# Side-chain swaps in a minibinder against medium-chain acyl-CoA ligase

The target is medium-chain acyl-CoA ligase from Amniota, possibly a single domain of it.

Target sequence: MADVPSIWWTSHASLLSFPCAHGQAGERPANPALWWVNGKGDEVKWSFEELGSLSRKAANVLTDPCGLKRGDRVAVILPHIPDWWLVNVACMRTGLVFMPGTTQLRAKDILYRLQASKAKCIVASEEVVPAVESIISECPDLKSKLLVSPHSQSGWLSFQELFQ

Starting binder sequence: QKSEALKLAKAIAQLYKELIEYSDFDDEDGKFEMIFIFRDDDDGKIKTLIIKFEGKNVRIELKR

All structures and binding outcomes described here are computed predictions, not measurements.

## Trial 1: F32W

The binder's F32, in its first strand, rests against C91 and M92 of a target helix. F32W leaves it a far weaker binder in the prediction, and F32 stays. No reliable model of the complex emerges, but the larger indole ring plausibly does not fit this spot.

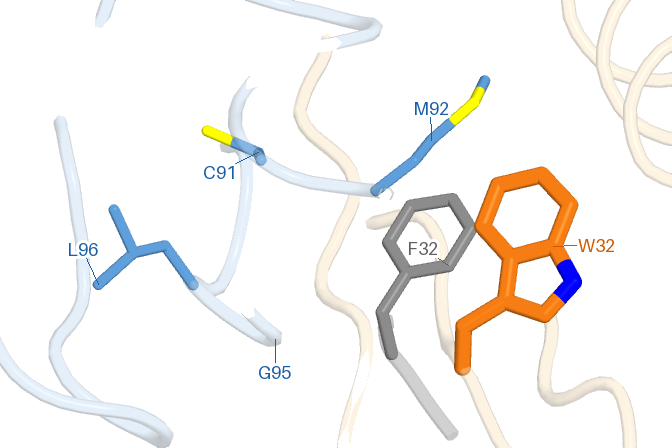
F32W overlaid on the earlier pose, with the old side chain gray, the new one orange and target C91, M92, G95 and L96 blue. Each close-up shows one of several predicted models, with close polar atoms joined by dashes; only those that persist from model to model count as bonds in the text.

## Trial 2: Y16H+K31I

In the binder's first helix, Y16 contacts target M92, while K31 in the first strand only grazes target R70 and G95. The Y16H+K31I variant is predicted to lose much of its affinity and is dropped. Its placement is uncertain. Histidine may cover the methionine less well, but neither swap can be blamed separately.

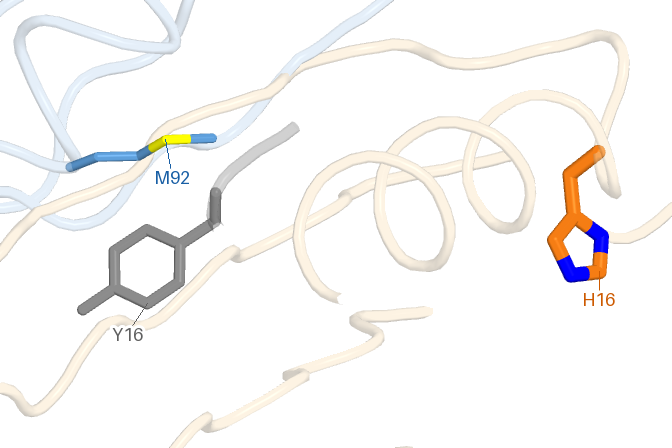
Y16H overlaid on the earlier pose, beside target M92.

## Trial 3: I37Q

The binder's I37, in the first strand, lies against target R113 and also makes a backbone hydrogen bond with it. Carrying I37Q, the modelled complex appears less stable than that of the best design so far, so I37 remains. The variant cannot be positioned with confidence. Glutamine could in principle keep the hydrogen bond, which suggests that isoleucine's nonpolar contact or its preference for strands matters.

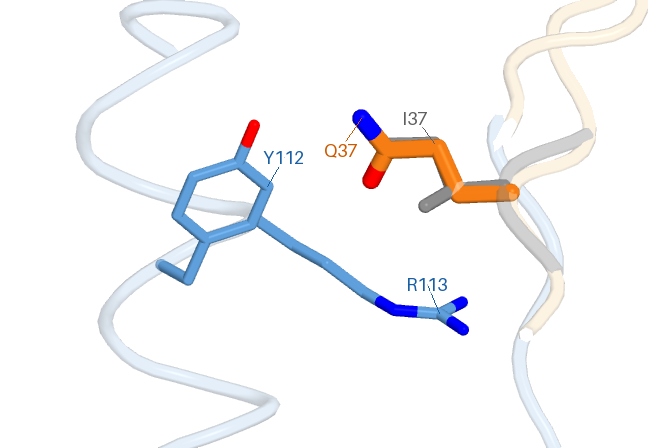
I37Q with target Y112 and R113.

## Trial 4: E18R+F25L

E18, in the binder's first helix, touches target F48, and F25 in the following loop meets target V89, M92 and R93. Benchmarked against the best design so far, the E18R+F25L variant ranks higher for predicted binding, and both swaps are carried forward.

R18 still touches target F48, while L25 keeps M92 and R93 but gives up V89. The binder shifts, and its L15 loses contact with target L16. Arginine may suit the aromatic ring better than glutamate does, or the smaller leucine may let the loop settle; the trial does not separate the two.

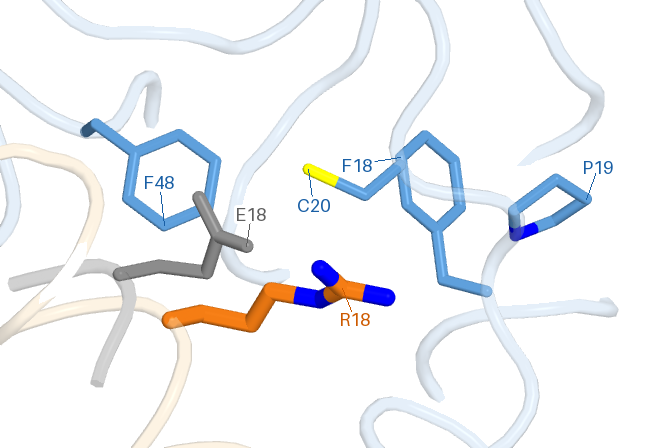
E18R with target F18, P19, C20 and F48.

## Trial 5: Q14V+E33W

Q14, in the binder's first helix, only brushes target S17. E33, in the first strand, contacts target V97 and pairs backbone to backbone with target F98. With Q14V+E33W, the prediction is that the binder may well bind far less avidly, and neither swap is kept. There is no dependable pose to explain this. Valine is a poor helix former and tryptophan could crowd the paired strands, so either may be responsible.

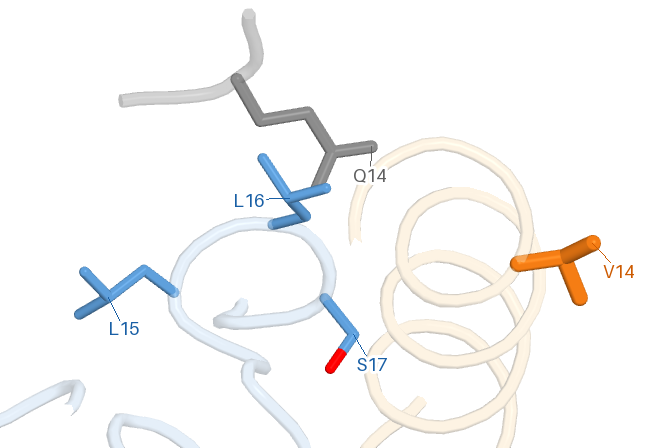
Q14V overlaid on the earlier pose, near target L15, L16 and S17.

## Trial 6: Y22L

Late in the first helix, the binder's Y22 leans on target F48. Y22L leaves it a stronger binder by prediction, and the swap joins E18R+F25L in the best design so far. L22 touches the same F48, so the contacts alone do not explain the gain. Leucine may fit the ring more neatly, and it generally favors a helix more than tyrosine does.

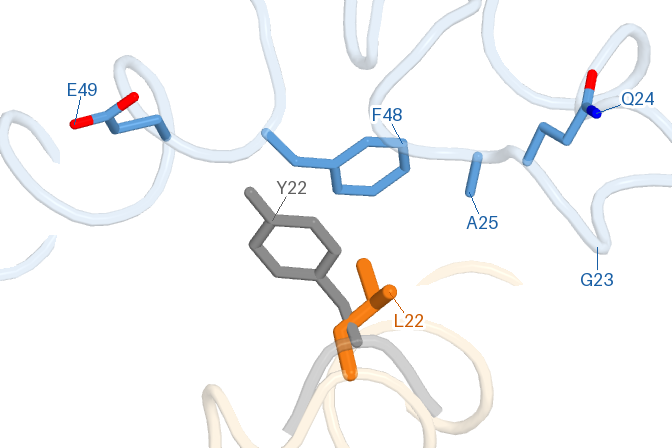
Y22L with target G23, Q24, A25, F48 and E49.

## Trial 7: F36R

F36, in the binder's first strand, sits against target P100. The F36R variant suffers a large loss of computed affinity and is discarded. No trustworthy pose is available. Aromatic faces pack well on proline rings, and a flexible, charged arginine is probably a poor substitute.

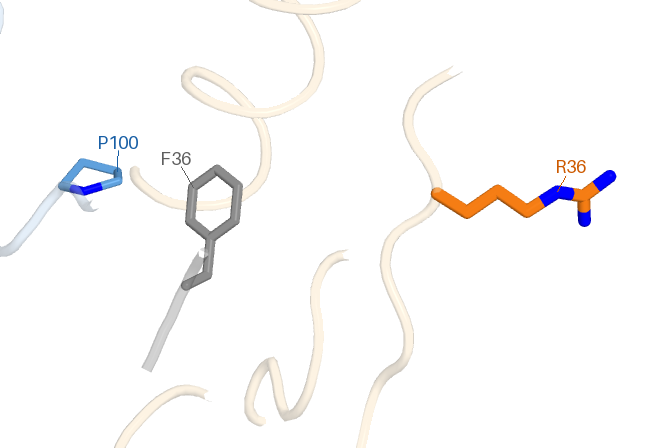
F36R overlaid on the earlier pose, beside target P100.

## Trial 8: I46T

From the binder's second strand, I46 reaches target Y112. Carrying I46T, the complex appears about as stable in the model as that of the best design so far, which keeps I46. The smaller, more polar threonine makes only glancing contact with Y112, suggesting that close packing here contributes little.

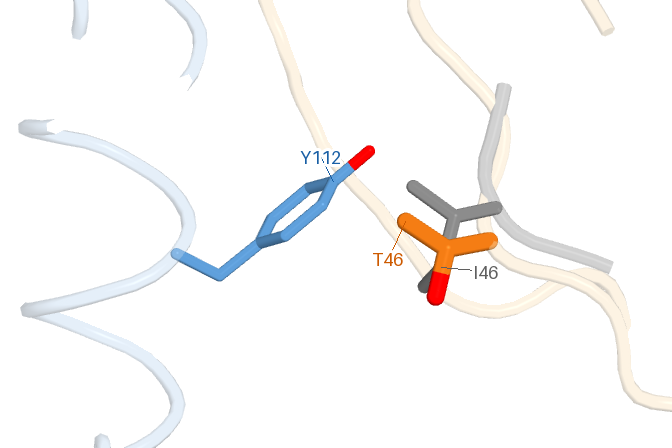
I46T with target Y112.

## Trial 9: L19R+E33D

L19, in the binder's first helix, now touches target F48 and V89, and E33 still lies along target V97 and F98. Set against the best design so far, L19R+E33D ranks far lower for predicted binding and is not adopted.

D33 preserves both the packing and the backbone bond, but R19 finds no stable partner. The binder's L15 picks up target V89, while its D24 loses backbone hydrogen bonds with target R56 and R93, and its L25 leaves target M92. A charge placed in a hydrophobic patch is the likely main cause, although E33D may contribute.

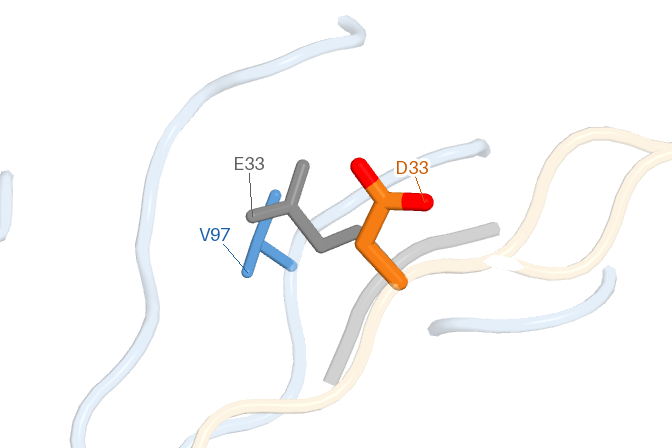
E33D with target V97.

## Trial 10: L25W

The binder's loop residue L25 lies against target M92 and R93. With L25W, the binder is expected to hold the target less avidly, so leucine stays.

W25 adds target V89, as the original phenylalanine did, and contacts rearrange elsewhere. Binder L15 gains target F48 and L51, and binder L22 gains target E49. Meanwhile the binder's L8 and I12 lose target H80 and F98, respectively, and its D24 loses the backbone bond with target R93. A large ring here may displace the helix at a cost that the new contacts do not repay.

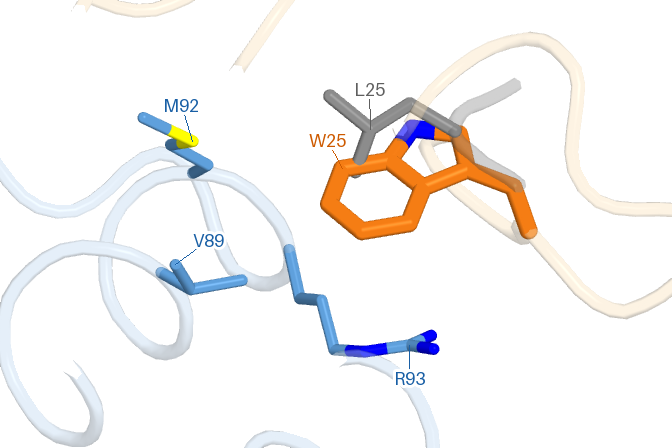
L25W with target V89, M92 and R93.

## Trial 11: Y16R+L22Y

Both swaps lie in the binder's first helix, where Y16 touches target M92 and L22 touches target F48. Y16R+L22Y leaves it about an equally good binder in the prediction, and the best design so far is unchanged.

R16 keeps the M92 contact, Y22 reaches target P29 as well as F48, and binder I12 loses target F98. Since leucine outperforms tyrosine at position 22 in trial 6, arginine at 16 may be making up the difference. It seems at least tolerated, perhaps because its long chain can lie along the methionine.

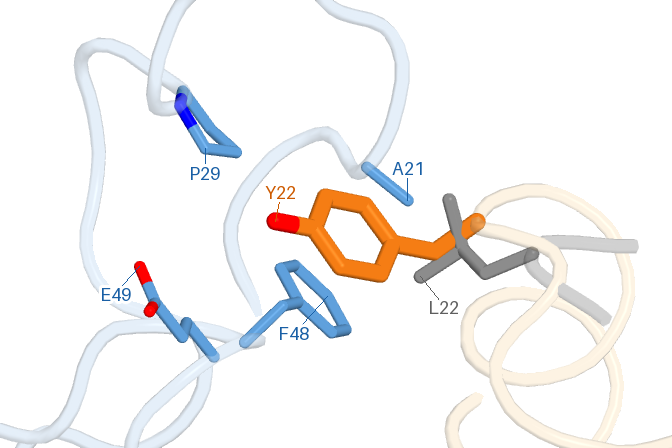
L22Y with target A21, P29, F48 and E49.

## Trial 12: E33D+I46L

These swaps alter two binder strands, where E33 meets target V97 and F98, and I46 meets target Y112. The E33D+I46L variant loses predicted affinity and is set aside.

Both new residues keep their partners, and only the contact between binder I12 and target F98 disappears. That also happens without penalty in trial 11, so it explains little. Aspartate and leucine each favor strands less than the residues they replace, which may unsettle the sheet.

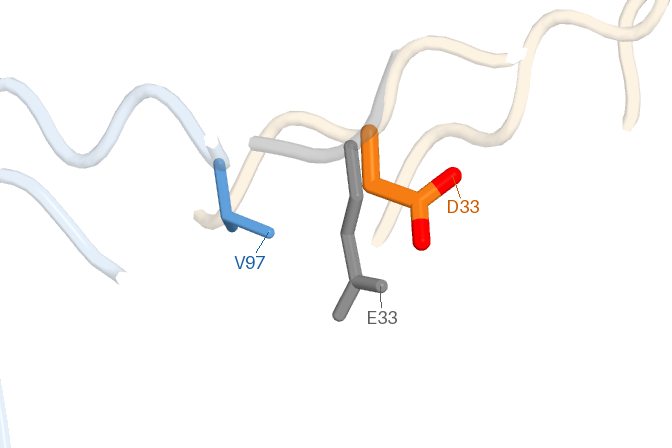
E33D beside target V97.

## Trial 13: Q14K

Q14, in the binder's first helix, has no lasting contact with the target at this stage. With Q14K in place, the computed complex appears about as stable as before, and Q14 is retained. Lysine finds no steady partner either, as would be expected of an exposed position that accepts another polar, helix-friendly residue.

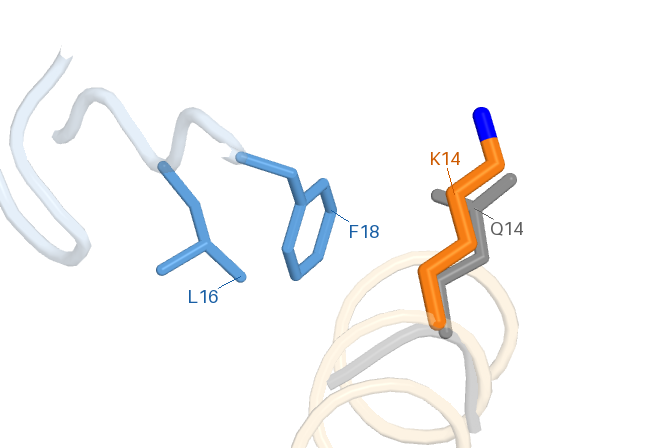
Q14K with target L16 and F18.

## Trial 14: F32V

The binder's first-strand F32 now touches target C91, M92 and F98. Compared with the best design so far, F32V ranks lower for predicted binding and is not kept.

V32 reaches only M92. Binder M34 also comes into contact with target M92, while binder I12 loses target F98. Together with trial 1, this suggests a site sized for phenylalanine, which valine underfills and tryptophan overfills.

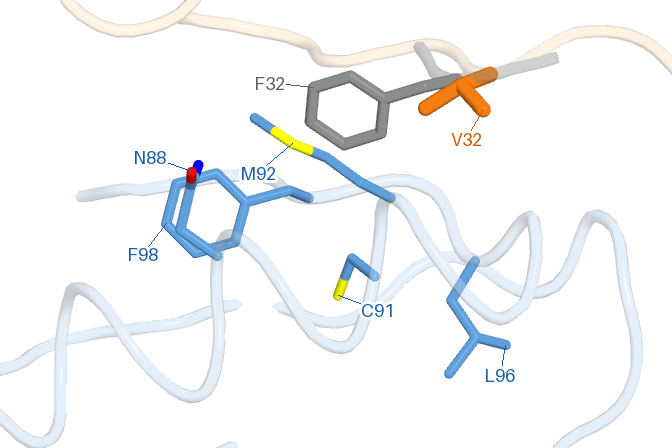
F32V with target N88, C91, M92, L96 and F98.

## Trial 15: G30T

G30, in the loop leading into the binder's first strand, makes no consistent contact with the target. With G30T, the modelled binder may well bind more avidly, and the swap enters the best design so far.

T30 only skims target M92, and binder D24 loses its backbone hydrogen bonds with target R56 and R93 while keeping its salt bridges. These contacts do not account for the gain. Replacing a flexible glycine may instead steady the loop.

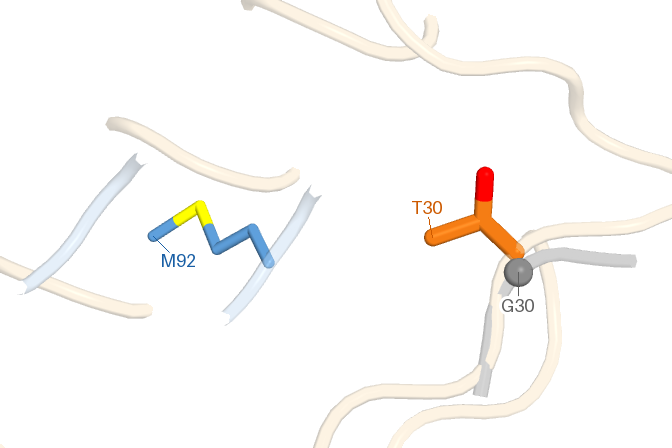
G30T with target M92.

## Trial 16: D24E

The binder's loop residue D24 forms salt bridges with target R56 and R93. D24E leaves predicted binding about as strong as before, and D24 stays. Glutamate keeps both bridges and adds a backbone hydrogen bond with R93, while binder R18 gains target F18. The flexible target arginines apparently accommodate an acid of either length.

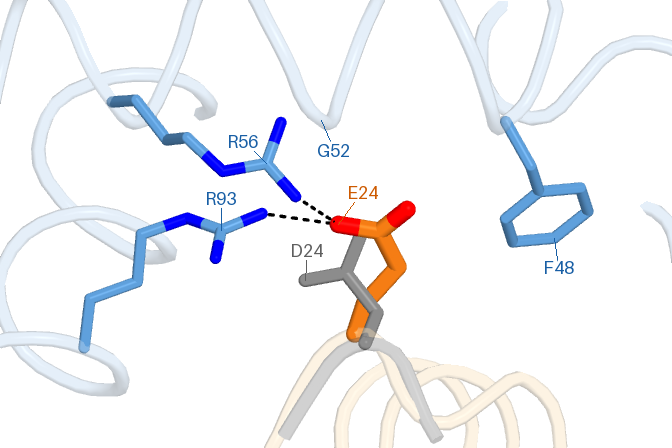
D24E with target F48, G52, R56 and R93.

## Trial 17: L8E

Early in the first helix, the binder's L8 rests on target H80 and W84. The L8E variant roughly keeps its predicted affinity and does not replace the best design so far.

E8 gives up W84 but still touches H80 and now hydrogen bonds to it. Binder L15 gains target L51, and binder I12 loses target W85. The new polar bond may offset the lost hydrophobic contact.

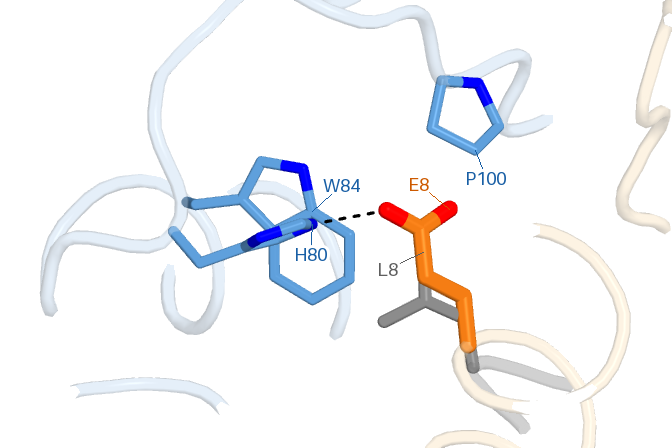
L8E with target H80, W84 and P100.

## The final design: E18R+Y22L+F25L+G30T

The best design overall is the one from trial 15, carrying E18R+Y22L+F25L+G30T. It is predicted to bind far better than the starting design, and its interface is modelled with confidence.

Final binder sequence: QKSEALKLAKAIAQLYKRLIELSDLDDEDTKFEMIFIFRDDDDGKIKTLIIKFEGKNVRIELKR

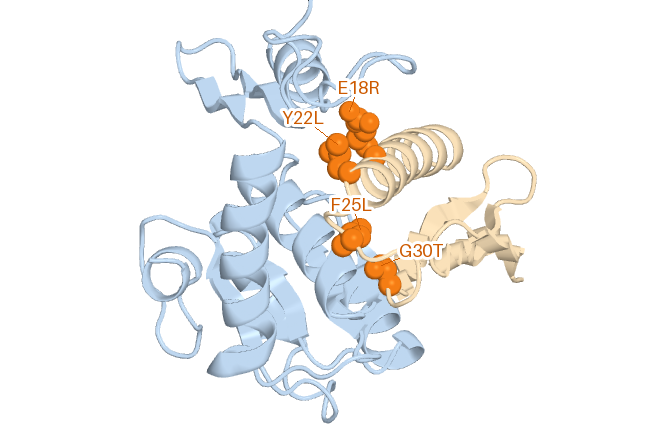
The final complex, with the target pale blue, the binder pale orange and the side chains that differ from the start as orange spheres.

## What this target wants from a binder

The predictions favor a largely hydrophobic helix face beside a strand that pairs with the target's backbone. On the binder's helix, I12, L15, L19 and L22 cover a surface that includes target F48, W84, W85 and V89. Leucine is preferred to tyrosine at binder position 22, whereas position 16 appears to accept tyrosine or arginine, position 8 leucine or glutamate, and position 14 glutamine or lysine.

In the strand, binder E33 and I35 hydrogen bond to the backbone of target F98. The favored binder side chains are phenylalanine at 32 against target C91, M92 and F98, phenylalanine at 36 against target P100, and isoleucine at 37 against target R113. In the binder's loop, either acid at 24 pairs with target R56 and R93, and threonine is preferred to glycine at 30. Leucine at 25 and arginine at 18 are favored as a pair.

The predictions argue against resizing binder F32, placing tryptophan at 25, or making 36 or 37 polar. Less certainly, because these swaps are tested only in pairs, they also discourage a charge at 19, aspartate or tryptophan at 33, and the combination Y16H+K31I.